User: What is the target, and where does the binder sit?

Reply: The target is DNA-damage-inducible protein I from Enterobacterales. A nanobody is modelled against a site spanning helices, strands and loops. All structures and binding changes here are computed predictions, not experimental observations.

User: Here are the sequences.

Target: MHVEVTINKSKKLPKGAVPALAVELDKRLKYRWPDIKTNVKLASSDGLSIRGGTSDDREIIEEILQEIWESADDWFQP

Starting nanobody: QWQLVESGGGLVQAGGSLRLSCTASGFTRRLPQMGWYRQTAGNEREWVAFIFGSRVKDYADSVKGRFTISRDNAKNTVYLQMNSLKPEDTAVYYCATLPRLLSSGYSWGQGTPVTVSS

Predicted starting complex, target first:
């Protein structure tokens, strides 16, 4: 399963937040899917692209991403 | 639904201080980012400051050293302490949040006007 997160580059985020979020997402997703491939990047639009897996997998990934977003103090220590 | 309400704006003389507040209501989850923007007539909104999580803060160069952002998570409130105010700081100040990372837009308050006279 391959997961790509694109974040609109117009959003105001702290320096280093995108790489740190990528590390945290990969860590949490690999706990459930050890062979998962993940990528997080800035782009002209927001997106969540998943290749392989099921619609249930997508729901779980979306909730994990939201949990990461809501818990910034746990993973972002610049 | 979800609302952001700014307060604390007003008229102040140059060199003076104001403290803006923004209270978030209707949010049942922790808000990871809160920020302040300002807008003058005929111009786009200008970013002023943000706080990310509880500790990470940043400021526009034009306000560094004069403005301080802080938050009180128990009250779901973010503050902007504005010191050494200049006429150039005259604007409508908006607070904003991004509740979902991949949503198409920020949630905005209605704004609080600040006028700095010389």
């Amino acid at each position: 399963m391959h997961v790509e997160v694109t974040i609109n580059k117009s959003k105001k985020l702290p320096k280093g937040a995108v790489p740190a979020l990528a590390v945290e997402l990969d860590k949490r997703l690999k706990y459930r899917w050890p062979d998962i491939k993940t990528n997080v990047k800035l782009a002209s639009s927001d997106g969540l692209s998943i290749r392989g897996g099921t619609s249930d997998d997508r729901e779980i990934i979306e909730e994990i991403l939201q949990e990461i977003w809501e818990s910034a103090d746990d993973w972002f220590q610049p | 639904q979800w609302q952001l309400v700014e307060s604390g704006g007003g008229l102040v003389q140059a060199g003076g201080s104001l403290r803006l507040s923004c209270t978030a209501s209707g949010f049942t989850r922790r808000l990871p980012q809160m920020g302040w923007y300002r807008q003058t007539a005929g111009n786009e909104r200008e970013w002023v400051a943000f706080i990310f999580g509880s500790r990470v803060k940043d400021y526009a160069d034009s306000v560094k050293g004069r403005f301080t952002i802080s938050r009180d998570n128990a009250k779901n409130t973010v503050y902007l302490q504005m010191n050494s105010l200049k006429p150039e700081d005259t604007a409508v100040y908006y607070c904003a949040t991004l509740p979902r990372l991949l949503s198409s837009g920020y949630s905005w308050g209605q704004g609080t006007p600040v006028t700095v006279s010389s």

How does R30N+G53Y in the binder compare with this first reference?

Reply: It is predicted to impair binding. With residues numbered sequentially rather than by an antibody scheme, CDR1 position 30 only grazes target E70, before and after. In CDR2, Y53 adds hydrogen bonds to the target backbone at E70 and A72, but binder F52 loses target W75, and binder S54 loses its backbone bond to target D73. The ring may crowd its neighbours.

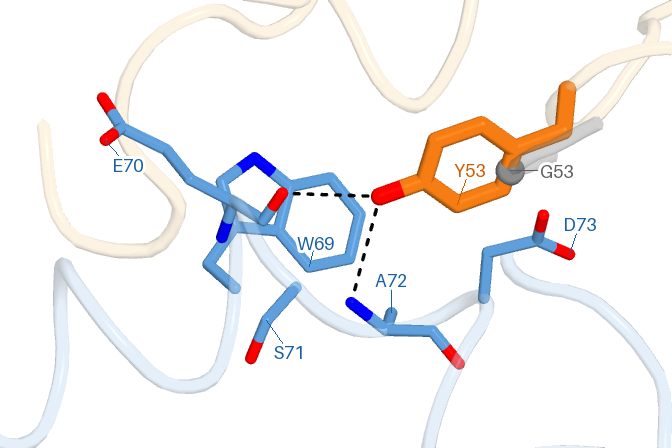
G53Y beside target E70, A72 and D73, with the old side chain gray, the new orange and target residues blue. Here and below, any dashes link polar atoms that lie close in one sampled model; only those that persist from model to model count as bonds in the text.

User: What about F52Y+L101Q?

Reply: Predicted affinity is far lower. In the reference, F52 nestles among target P14, W69, A72, W75 and F76, while L101 in CDR3 meets target I7 and W69. The variant cannot be placed reliably, so a penalty for burying polar groups is only an inference.

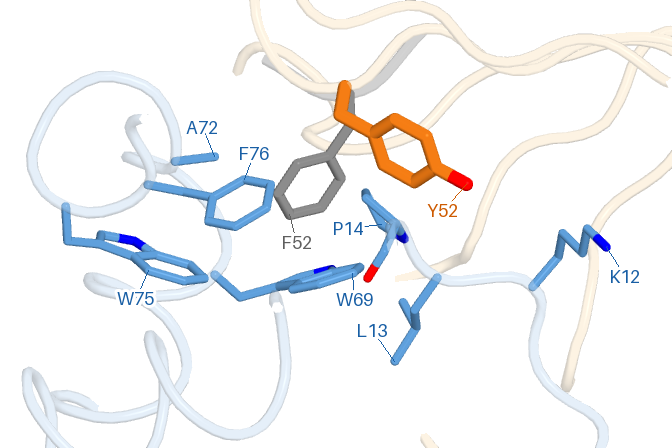
F52Y laid onto the reference pose, near target P14, W75 and F76.

User: And R29G+G53V?

Reply: Predicted affinity is essentially unchanged, and the reference stays. G29 gives up CDR1's salt bridges to target E63 and E70. V53 rests against target A72 and D73, while binder S54 loses its hydrogen bonds. Either the lost contacts matter little or the new packing offsets them.

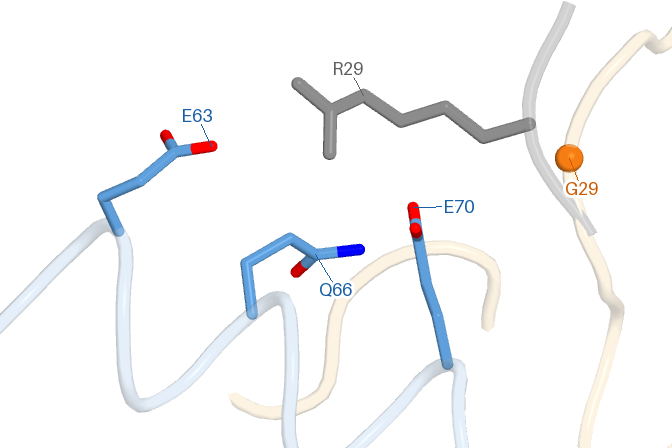
R29G near target E63 and E70.

User: How does G53R+L102F fare?

Reply: It is predicted to destabilize the complex greatly. R53 forms a salt bridge with target D73, but its neighbours lose contacts, as with tyrosine. In CDR3, F102 keeps target L65 but trades V5 and D46 for L48, so a rigid ring may fit less well than leucine.

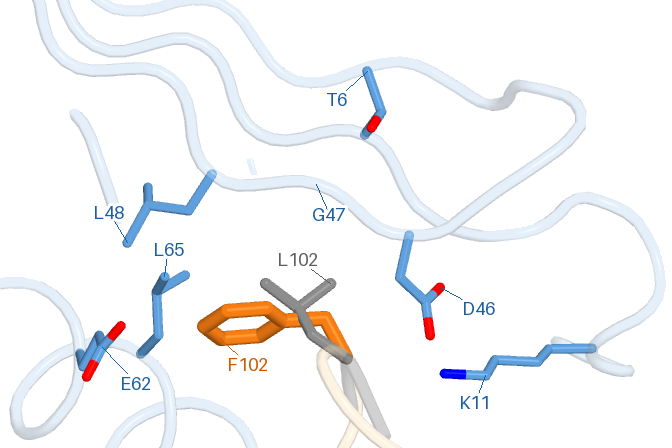
L102F near target D46, L48 and L65.

User: What does R29K+F52L+G53A+L101I do?

Reply: Predicted affinity is much lower. K29 keeps one salt bridge, A53 only brushes target D73, and I101 adds target L65. L52 loses target W69, A72 and W75, a plausible cost of removing the ring, though no substitution is isolated.

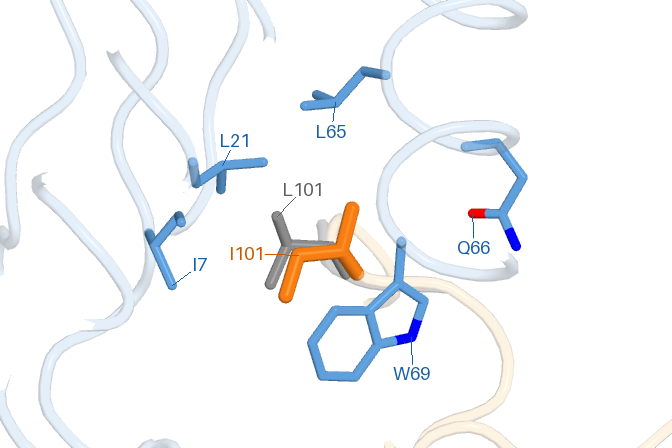
L101I near target I7, L65 and W69.

User: What happens with R29G+S54D?

Reply: The pair is predicted to improve binding and becomes the reference. The salt bridges from position 29 disappear. D54 keeps the backbone bond to target D73 and packs against it, but puts two negative charges close together. These contacts do not explain the gain.

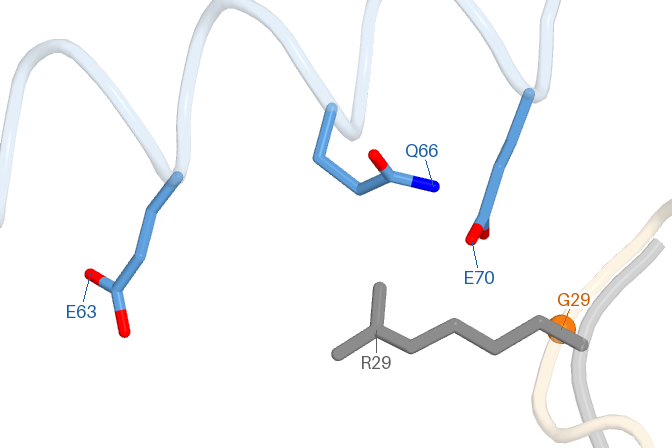
R29G beside target E63, Q66 and E70.

User: And L101F+L102S?

Reply: This is predicted to impair binding severely. The pose shifts: F101 loses its backbone bond to target K11 and moves onto target V5 and L65, which binder L102 covers in the reference. Small, polar S102 merely skims target E62, leaving one ring apparently standing in for two leucines.

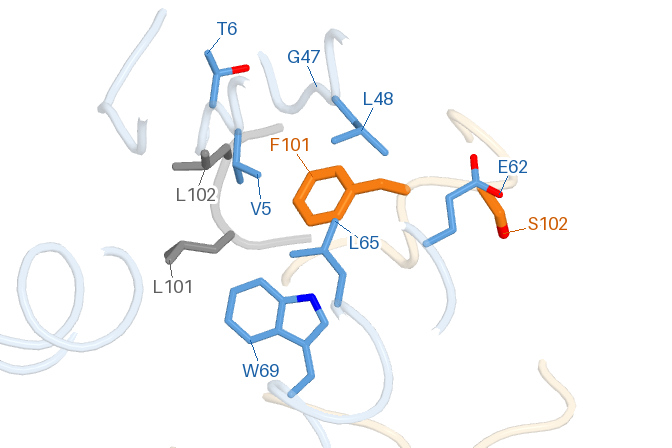
L101F+L102S near target V5, L65 and W69, with the old binder laid onto the new pose.

User: What about F50R+G53F+L98F+L101E?

Reply: Predicted affinity is far lower, and no dependable pose emerges. In the reference, F50 lies along target K12, L13 and P14, and L98 against target K11 and W69. Charges at the nonpolar positions 50 and 101 may be costly, as may the added rings.

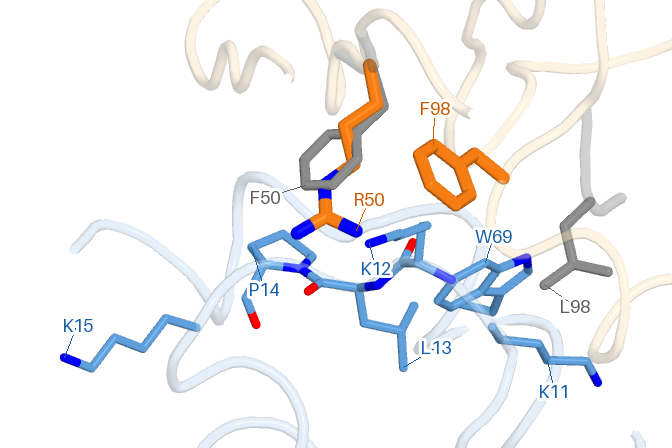
F50R+L98F laid onto the reference pose, near target K12, P14 and W69.

User: How does F52V+L101W compare?

Reply: It is predicted to destabilize the complex strongly. V52 retains only target P14, probably being too short to reach the aromatic residues. W101 adds target L21 and L65, while binder L102 loses target V5.

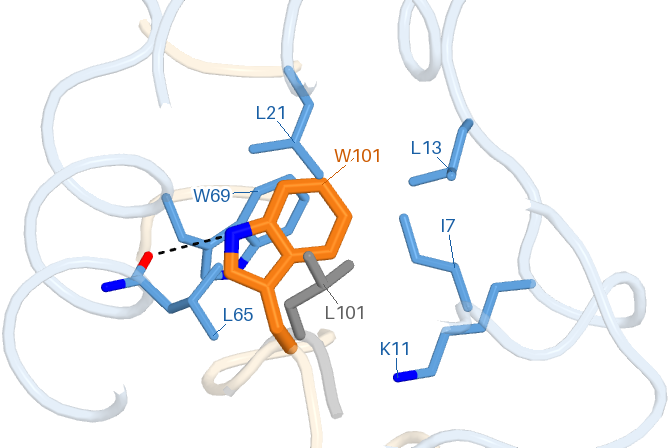
L101W among target I7, L21, L65 and W69.

User: And T28N+P32Y, in CDR1?

Reply: Predicted affinity is lower. Position 28 has no lasting contact either way. Y32 hydrogen-bonds to the backbone of target E70 but abandons proline's packing against target W69, which also loses its bond to binder P99. That looser hold on the tryptophan may be the cost.

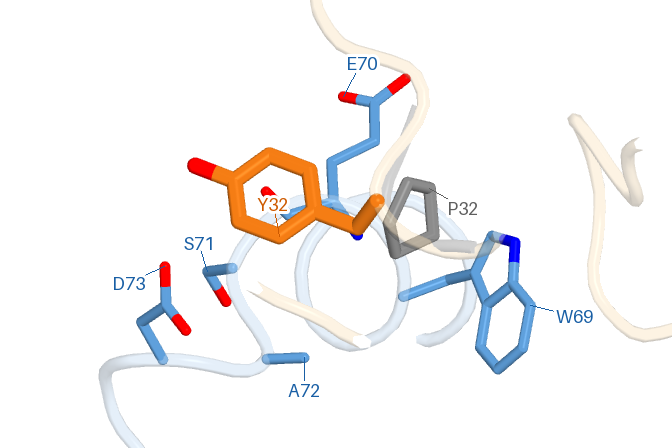
P32Y near target W69, E70 and A72.

User: What does L98I+R100S do?

Reply: It is predicted to stabilize the complex and is carried forward. I98 preserves leucine's contacts with target K11 and W69, while S100 replaces packing against target Q66 with a hydrogen bond. Binder L101 and L102 gain target L21 and L48 respectively, suggesting that CDR3 seats more snugly.

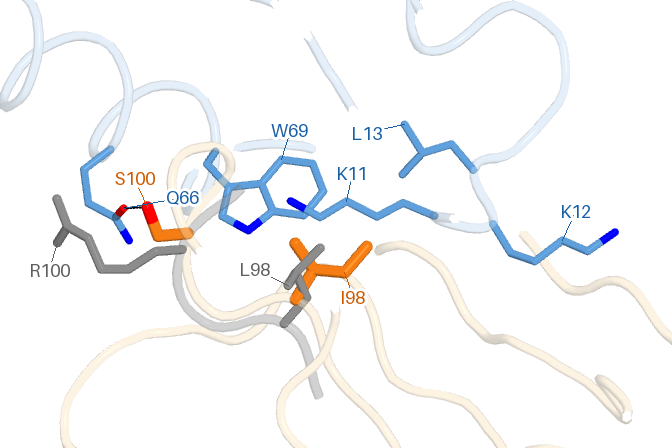
L98I+R100S near target K11, Q66 and W69.

User: What about Q33L+D54S+S100R+Y106P?

Reply: Predicted affinity is higher, making this the reference. L33 offers target W69 a less polar partner, and S54 swaps the like-charge pairing with target D73 for a hydrogen bond. R100 again leans on target Q66, while P106 gives up tyrosine's contacts with target K11 and K12. No single substitution can take the credit.

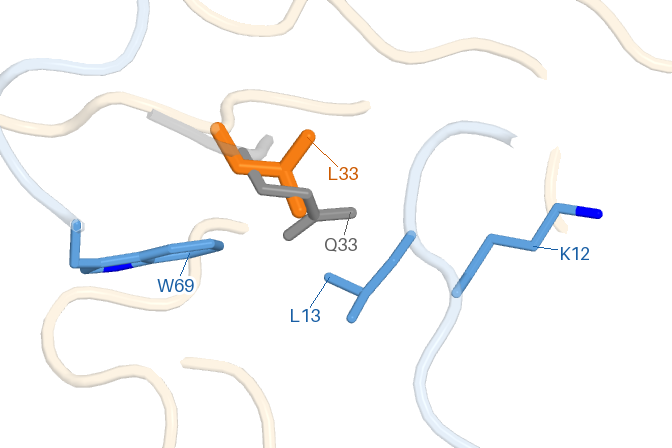
Q33L near target K12, L13 and W69.

User: And G53H+R55I?

Reply: The pair is predicted to impair binding greatly. I55 loses arginine's faint contacts. H53 bonds to the target backbone at A72 and D73, but binder S54 loses both bonds to D73 and binder F52 loses target W75, again suggesting crowding.

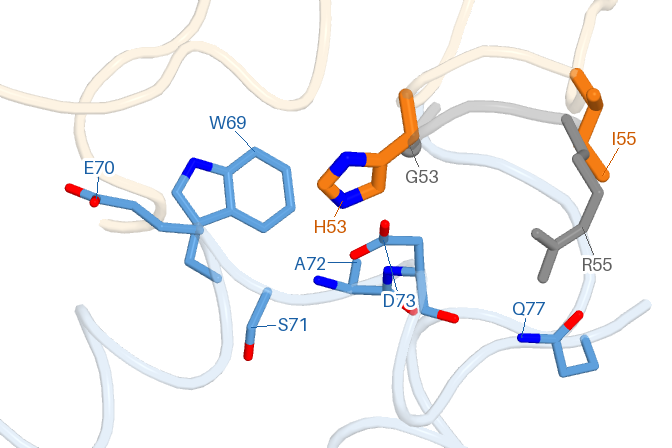
G53H+R55I near target A72, D73 and Q77.

User: How does V56Y+D58R fare?

Reply: It is predicted to destabilize the complex. In CDR2, Y56 keeps target F76 and P78 and adds P14, while position 58 remains without a steady partner. Binder F50 and framework W47 both lose target K12, and F50 also loses target L13, which may outweigh the addition.

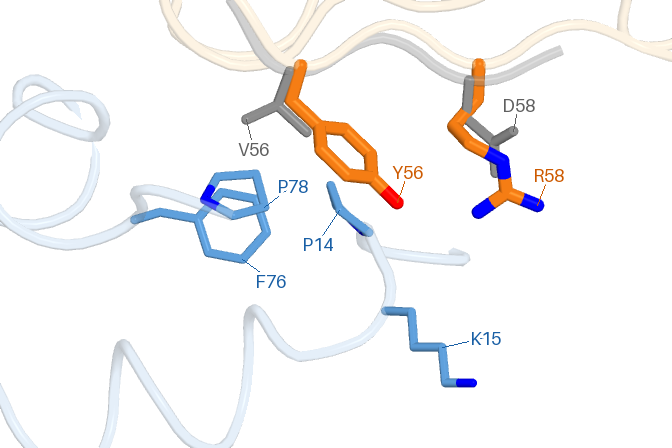
V56Y+D58R near target P14, F76 and P78.

User: What happens with F52A+I98M+S103A+S104Y?

Reply: Predicted affinity is much lower. M98 adds target L13, A103 keeps the backbone bond to target K11, and Y104 finds no stable contact. A52 reaches only target F76, probably leaving a hydrophobic gap, although this round cannot separate the four effects.

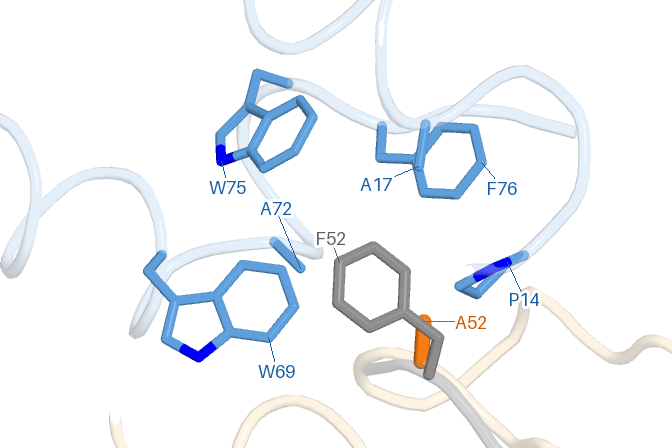
F52A among target P14, W69, W75 and F76.

User: And L101K+S103L?

Reply: This is predicted to impair binding severely. K101 loses target I7 and L21 and the backbone bond to target K11. Binder L102 moves onto target I7 and W69, and L103 onto target V5, D46 and L65. The loop seems to slip by one residue, perhaps to avoid burying a charge.

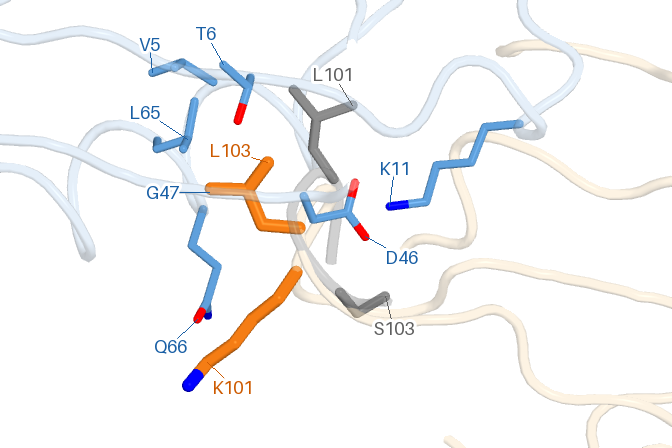
L101K+S103L near target V5, D46 and L65, with the old binder laid onto the new pose.

User: Which variant ranks highest overall?

Reply: The one carrying R29G+Q33L+L98I+Y106P, with positions 54 and 100 back at their starting residues. Its modelled interface is confident, and its predicted affinity is far higher than the starting nanobody's.

Final nanobody: QWQLVESGGGLVQAGGSLRLSCTASGFTGRLPLMGWYRQTAGNEREWVAFIFGSRVKDYADSVKGRFTISRDNAKNTVYLQMNSLKPEDTAVYYCATIPRLLSSGPSWGQGTPVTVSS

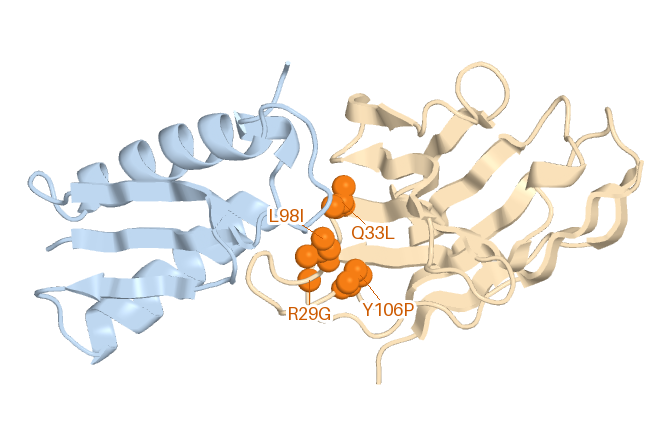
The final complex, with the target pale blue, the binder pale orange and side chains that differ from the start as orange spheres.

User: What does this target want from a binder?

Reply: The predictions favor hydrophobic packing around target W69, supported by CDR3 backbone bonds to target K11, Q66 and W69. In the binder, that means phenylalanines at 50 and 52, leucines at 101 and 102, and nonpolar P32, L33 and I98. At the edge, they favor glycine at 53 beside a serine that bonds to target D73, while salt bridges from binder position 29 appear dispensable.

They disfavor shrinking position 52, placing polar, charged or aromatic side chains at 101, and putting large ones at 53. Because the substitutions come in groups, each of these preferences remains an inference.